Biochemist: A methionine on one of the target's helices lies among isoleucine and leucine side chains, with charged residues nearby. The target is a bacterial J domain-containing protein, and the binder is a nanobody.

The target sequence: MTSSRDYYGILGLKESASFEDIKKRFRQLALKYHPDRNPGDPISEEMFKLVAEAYHVLSDQERRRLYDHKGHEGLKERGYRGFKRTADVLRTFSSEFFDFLGIAGTGSQRHPSRGADLCF

The starting nanobody: QVQLVESGGGLVQAGGSLRLSCAASGFTFGIVIMHWYRQAPGKEREWVAAIFLINGRTHYADSVKGRFTISRDNAKNTVYLQMNSLKPEDTAVYYCNVIEITEDGLEEDYWGQGTQVTVSS

Modelled complex:
């Protein structure tokens, strides 16, 4: 029995992707399909929700393991549901979007004086 | 390499039906969205319908709502466009378009060669 790679495909990632890869791709695609950039576009709205669903599953160790092992059926058995509305995405990831907007607008080129802490 | 095979076009009387298909293969990360577009002689290409492959959700241009149905075969990466109650204004070359998210996180789209649909009065 073969399970789908749909969430990795939505993010354009291989199944071996690190959590950092998943987070970076989420930032890129979620900003691209953000409702503020795509007002009134149902295709972009659907992509925004699907990108967020993929991230919500793949960024959590337990949900990712369940998805990798049992696919969408495993998630359904545990009661997992995706996002119905873009507002639900924005609420769930509000801290991430706040950071993305700050980084995109002002902070991407600057480091605090403790530079070594940001080199990770 | 991504390859698209379209079929099902032809000549039909007004009020009739046709079923188009588009089979996609050769993608690396998986096809995200499949679209149908059409282009009539002397006109710009226009969007007709879309389906998201992960969840099967569909969207339609207003000009075809209620007459056309886009659907998929989950096992084959194949999408169909069932066209009912055809009108002469539906006469066009119909193109399949597929979207893949690439390794760089960018959308890449691929186009089929098109299939002719002609609706006579």
């Amino acid at each position: 029995m073969t399970s789908s790679r749909d969430y990795y495909g939505i993010l354009g990632l291989k199944e071996s992707a690190s959590f950092e890869d998943i987070k970076k791709r989420f930032r890129q695609l979620a900003l691209k399909y953000h409702p503020d950039r795509n007002p009134g576009d149902p295709i972009s709205e659907e992509m925004f929700k699907l990108v967020a669903e993929a991230y919500h599953v793949l960024s959590d160790q337990e949900r990712r393991r369940l998805y990798d092992h049992k696919g969408h059926e495993g998630l359904k058995e545990r009661g997992y549901r995706g996002f119905k509305r873009t507002a639900d995405v924005l609420r769930t990831f509000s801290s991430e979007f706040f950071d993305f907007l700050g980084i995109a607008g002002t902070g991407s080129q600057r480091h605090p004086s403790r530079g070594a802490d940001l080199c990770f | 390499q991504v390859q698209l095979v379209e079929s099902g076009g032809g000549l039909v009387q007004a009020g009739g039906s046709l079923r188009l298909s588009c089979a996609a293969s050769g993608f690396t990360f998986g096809i995200v969205i499949m679209h149908w577009y059409r282009q009539a002689p002397g006109k710009e290409r226009e969007w007709v319908a879309a389906i998201f492959l992960i969840n099967g959700r569909t969207h339609y241009a207003d000009s075809v709502k209620g007459r056309f149905t886009i659907s998929r075969d989950n096992a084959k990466n194949t999408v169909y466009l069932q066209m009912n109650s055809l009108k002469p204004e539906d006469t066009a070359v119909y193109y399949c378009n597929v979207i893949e998210i690439t390794e760089d996180g960018l959308e890449e789209d691929y186009w089929g060669q098109g299939t002719q649909v002609t609706v006579s009065s």

How do they meet?

Structural biologist: All the structures and binding effects here are computed, not measured. Numbering runs sequentially along each chain, without an antibody scheme. That methionine, target M47, touches binder V32 and I33 in CDR1 and F52 in CDR2. CDR3 reaches target R25, Q28, K32 and Y33. Each variant is compared with the parent, the best design so far.

Biochemist: What does E103Y do in CDR3?

Structural biologist: E103 hydrogen-bonds through its backbone to target R25. With tyrosine, predicted binding is reduced. That bond survives, but binder D104 and G105 lose their backbone bonds to target Q28, suggesting that the loop shifts.

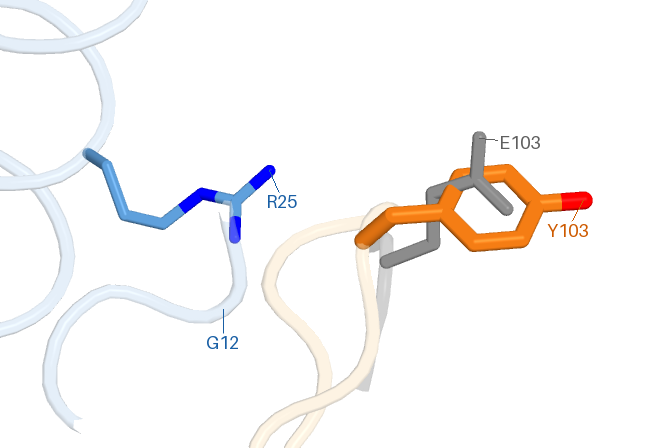
E103Y near target G12 and R25, with the old side chain gray, the new one orange and target residues blue. These views use one predicted model apiece and draw its polar contacts as dashes; the discussion ignores those that don't recur across predictions.

Biochemist: What about F52S, R57W and E107L together?

Structural biologist: F52 lies against target I43, E46, M47 and L50, R57 forms a salt bridge with target E46, and E107 touches target K32 and hydrogen-bonds to Y33. The variant ranks far worse, and no reliable binding arrangement emerges. Losing both hydrophobic and polar contacts is a likely cause, though no swap can be singled out.

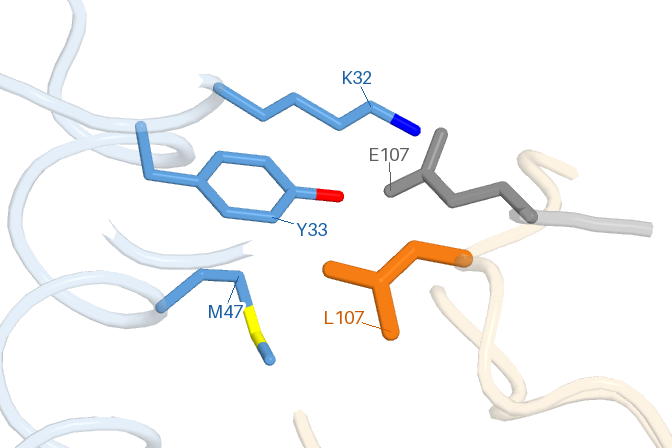
E107L beside target K32, Y33 and M47.

Biochemist: And F29L in CDR1?

Structural biologist: F29 rests on target loop residues G12 and L13. Predicted binding is essentially unchanged, so the parent stays. Leucine touches only G12, which suggests that the ring's contact with L13 adds little.

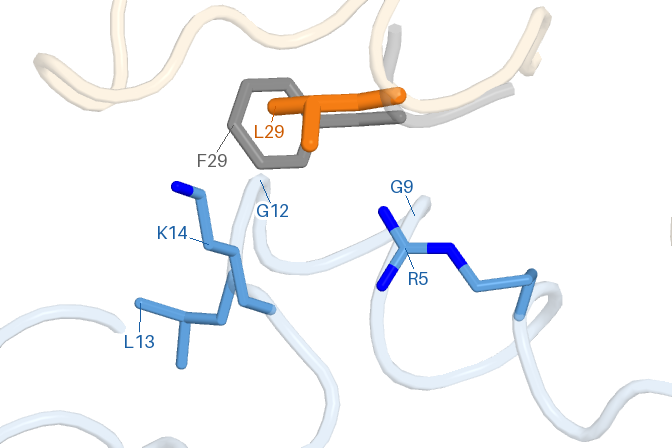
F29L near target G12, L13 and K14.

Biochemist: How does I54Y fare in CDR2?

Structural biologist: I54 nestles among target D6, Y7, I10, L50 and H72. The modelled interaction gets much weaker, and the nanobody cannot be placed with confidence. Tyrosine may be too bulky, or its hydroxyl too polar, for the space that isoleucine fills.

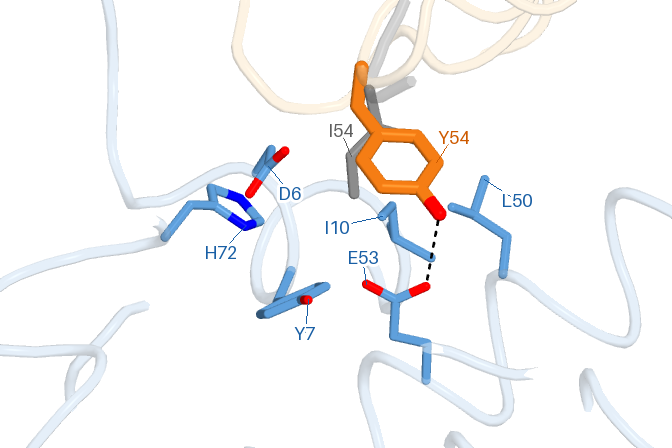
I54Y among target D6, Y7, I10, L50 and H72.

Biochemist: What happens with D109H?

Structural biologist: D109, in CDR3, has no lasting contact with the target. This variant ranks better and becomes the parent. Histidine makes no lasting contact either, so the contacts don't explain the gain. Removing a negative charge might affect the loop's shape.

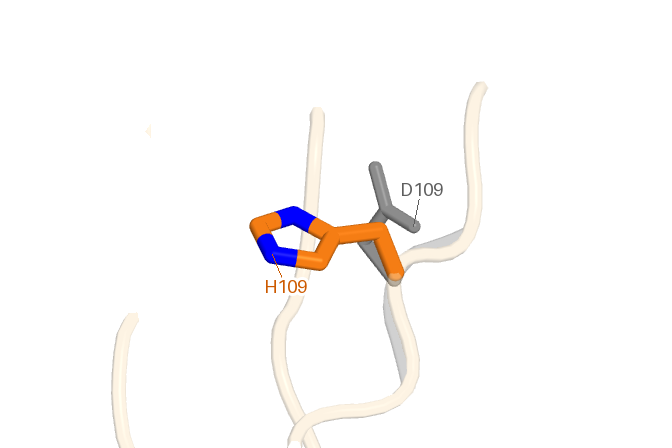
D109H, with no target residue close enough to be drawn.

Biochemist: What about V32I in CDR1?

Structural biologist: In this parent, V32 touches just target I10. The ranking hardly moves, and valine stays. Isoleucine reaches target G9 and M47 as well, so its extra carbon seems to fit without bringing any benefit.

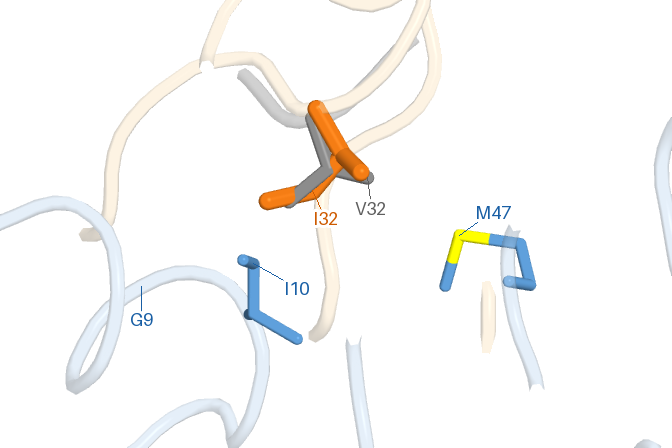
V32I beside target G9, I10 and M47.

Biochemist: And I101S in CDR3?

Structural biologist: I101 sits against target I10 and G12. Predicted binding is sharply reduced. Serine hydrogen-bonds to the backbone of I10, and binder E107 gains a salt bridge with target K32, but binder E103 and D104 lose their backbone bonds to target R25 and Q28. The new polar contacts apparently cannot replace hydrophobic packing that may also steady the loop.

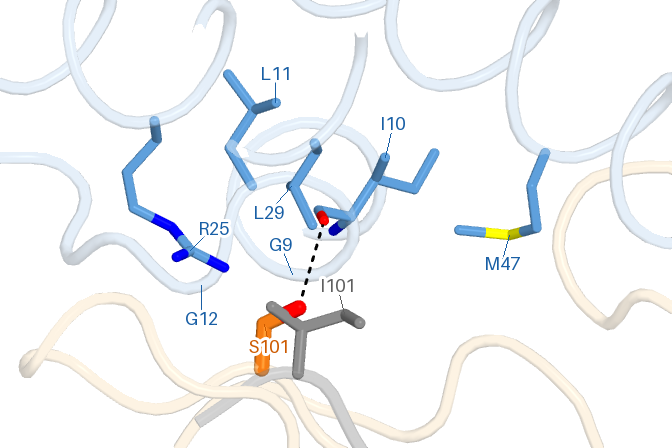
I101S near target I10, G12, R25 and L29.

Biochemist: What comes of combining F27Y, R57K and E103Y?

Structural biologist: F27, in CDR1, has no regular partner on the target, R57 pairs with target E46, and E103 has its backbone bond to target R25. The modelled interaction gets stronger, and all three swaps carry forward.

Y27 still has no regular partner. K57 keeps the salt bridge, although it lies near the like charge of target K49. Y103 keeps its backbone bond and settles against target G12, L13 and K14, while binder F29 leaves G12 and L13 and binder I101 reaches target M47. The tyrosine's packing may help, but E103Y alone ranks worse in the starting design, so the credit belongs to the combination in this parent.

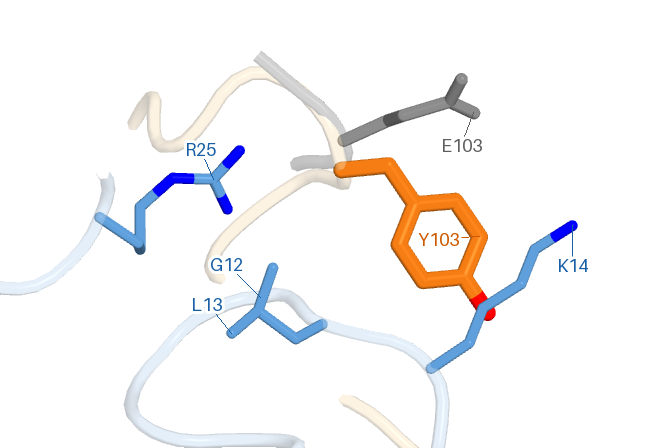
E103Y beside target G12, L13, K14 and R25.

Biochemist: How about I99F in CDR3?

Structural biologist: I99 makes no consistent contact with the target. Predicted binding is improved, making this the parent. Phenylalanine reaches target M47, and aromatic rings generally pack well against methionine's sulfur, which may explain the gain.

The surrounding contacts change too. Binder I101 trades target M47 for L29, binder Y103 leaves target G12 and hydrogen-bonds to R5, and binder E107 gains a salt bridge with target K32. Binder D104 loses its backbone bond to target Q28.

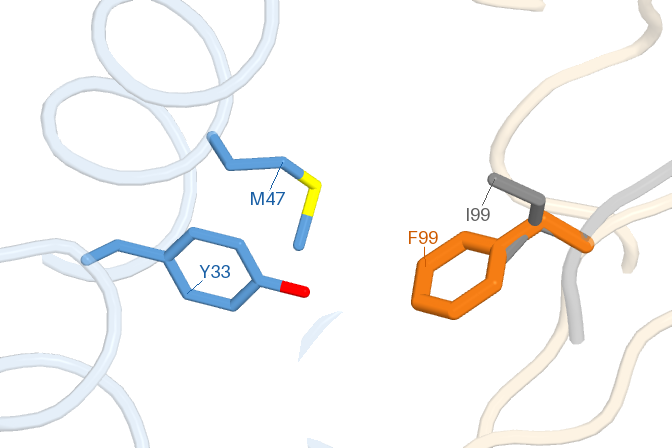
I99F near target Y33 and M47.

Biochemist: What do F29Y, F52L and F99Y do together?

Structural biologist: F29 now makes a backbone hydrogen bond to target R5, F52 covers target I43, E46, M47 and L50, and F99 also touches M47. This combination ranks far worse, with no dependable pose from which to read contacts. Less coverage from leucine or a hydroxyl beside the methionine could be responsible, but the three effects cannot be separated.

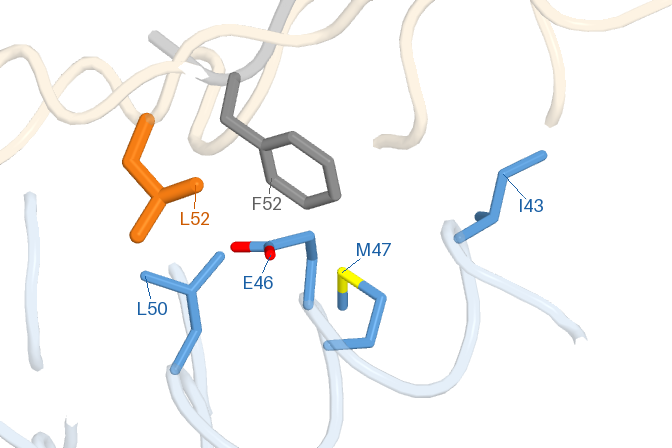
F52L beside target I43, E46, M47 and L50.

Biochemist: And F52E by itself?

Structural biologist: F52 covers that same stretch of helix. With glutamate, the modelled interaction is far weaker and the nanobody's placement becomes uncertain. A negative charge probably suits neither the hydrophobic surface nor target E46. Every variant lacking this ring fares badly, consistent with a need for broad, nonpolar coverage.

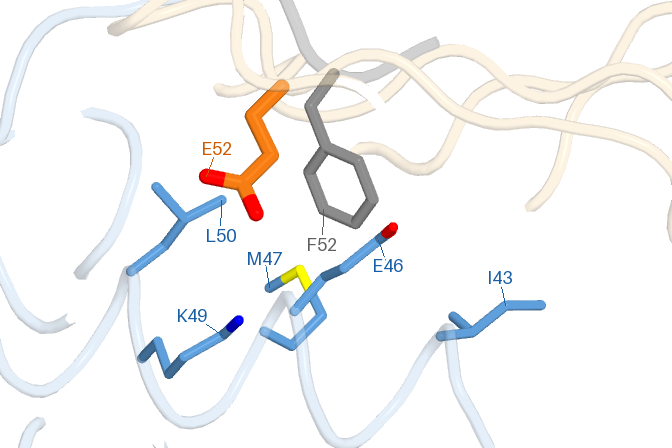
F52E beside target I43, E46, M47, K49 and L50.

Biochemist: What about F29W, I54R and I101F?

Structural biologist: F29 has its backbone bond to target R5, I54 sits among target D6, Y7, I10, L50 and H72, and I101 touches target G12 and L29. Predicted binding is greatly reduced.

W29 lies on target G9, L13 and K14, and F101 adds target I10, Y33 and M47. R54 forms a salt bridge with target E53 but retains only H72 of the old neighbours. Binder I33 and F99 both lose target M47, and binder Y103 loses its bond to R5. Arginine may abandon a hydrophobic niche while F101 crowds others off the methionine, though neither effect is isolated.

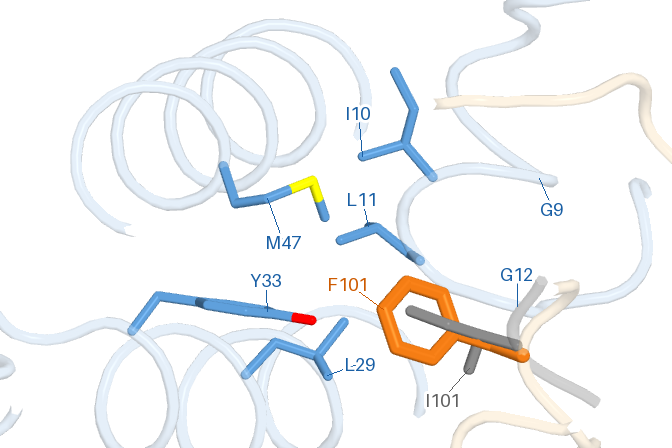
I101F among target I10, G12, L29, Y33 and M47.

Biochemist: How does Y103D fare?

Structural biologist: Y103 rests on target L13 and K14, hydrogen-bonds to R5 and has its backbone bond to R25. The modelled interaction gets weaker. Aspartate keeps only K14, now with a salt bridge. The backbone of binder G105 switches from target Q28 to G12, and binder I54 and I101 lose target I10 and L29, respectively. In this parent, a charge pair seems a poor exchange for tyrosine's packing and hydrogen bonding.

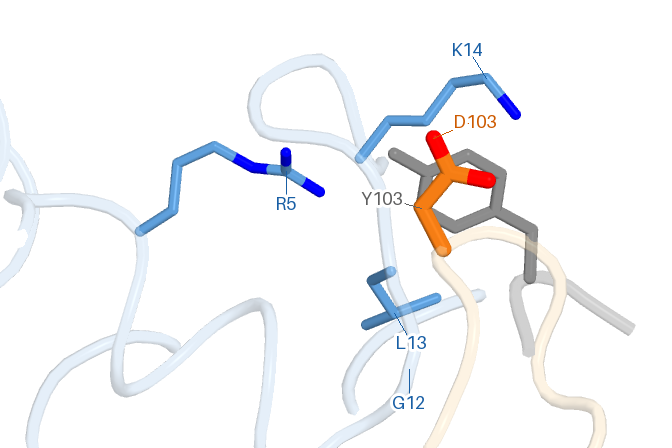
Y103D near target R5, G12, L13 and K14.

Biochemist: What does V32M do?

Structural biologist: V32 touches target I10. The variant ranks far worse. Methionine adds target M47, but binder I54 loses target H72 and binder Y103 loses its bonds to target R5 and R25. Since isoleucine reaches M47 without penalty in an earlier parent, the longer, unbranched chain may be nudging the other loops out of position.

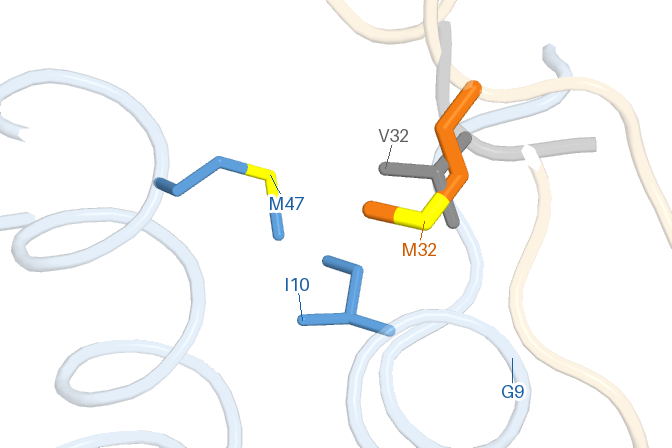
V32M beside target G9, I10 and M47.

Biochemist: And I33T in CDR1?

Structural biologist: I33 leans on target M47. With threonine, predicted binding is reduced, and the parent stays. The new side chain has no persistent target contact, probably because it is too short and polar to cover the methionine.

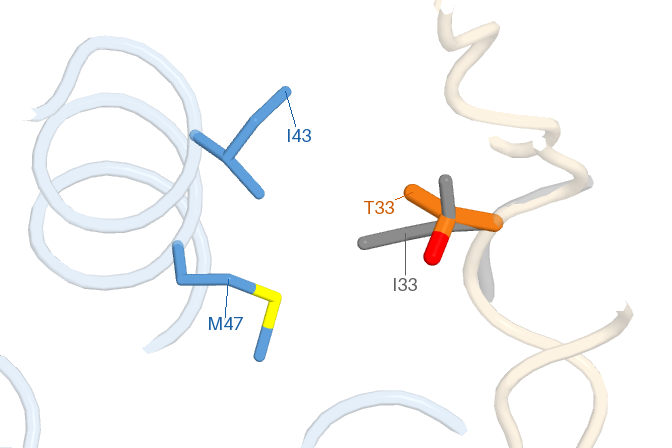
I33T near target I43 and M47.

Biochemist: Which design is best overall?

Structural biologist: The one carrying F27Y, R57K, I99F, E103Y and D109H. It ranks far better than the start, and its interface is predicted with confidence.

Its sequence: QVQLVESGGGLVQAGGSLRLSCAASGYTFGIVIMHWYRQAPGKEREWVAAIFLINGKTHYADSVKGRFTISRDNAKNTVYLQMNSLKPEDTAVYYCNVFEITYDGLEEHYWGQGTQVTVSS

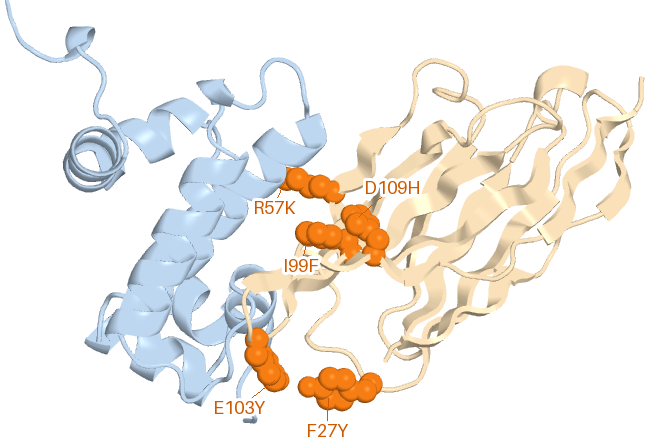
The whole final complex, with the target pale blue, the binder pale orange and side chains that differ from the start as orange spheres.

Biochemist: So what does this target want from a binder?

Structural biologist: The predictions favor hydrophobic side chains of fitting size around target M47 and I10: aromatic rings at binder positions 52 and 99, isoleucine at 33, 54 and 101, and valine or isoleucine at 32.

Around that core, they favor binder Y103 against target L13 and K14, at least alongside the other retained swaps. The best design also keeps a positive residue at 57 facing target E46, and glutamate at 107 facing target K32 and Y33, though neither position is tested alone. Histidine is preferred to aspartate at 109 for reasons the contacts leave open.

The predictions argue against polar or charged replacements in the core, bulky residues at 54, methionine at 32 and aspartate at 103. An added hydrogen bond or salt bridge is not expected to pay off here when it costs established packing.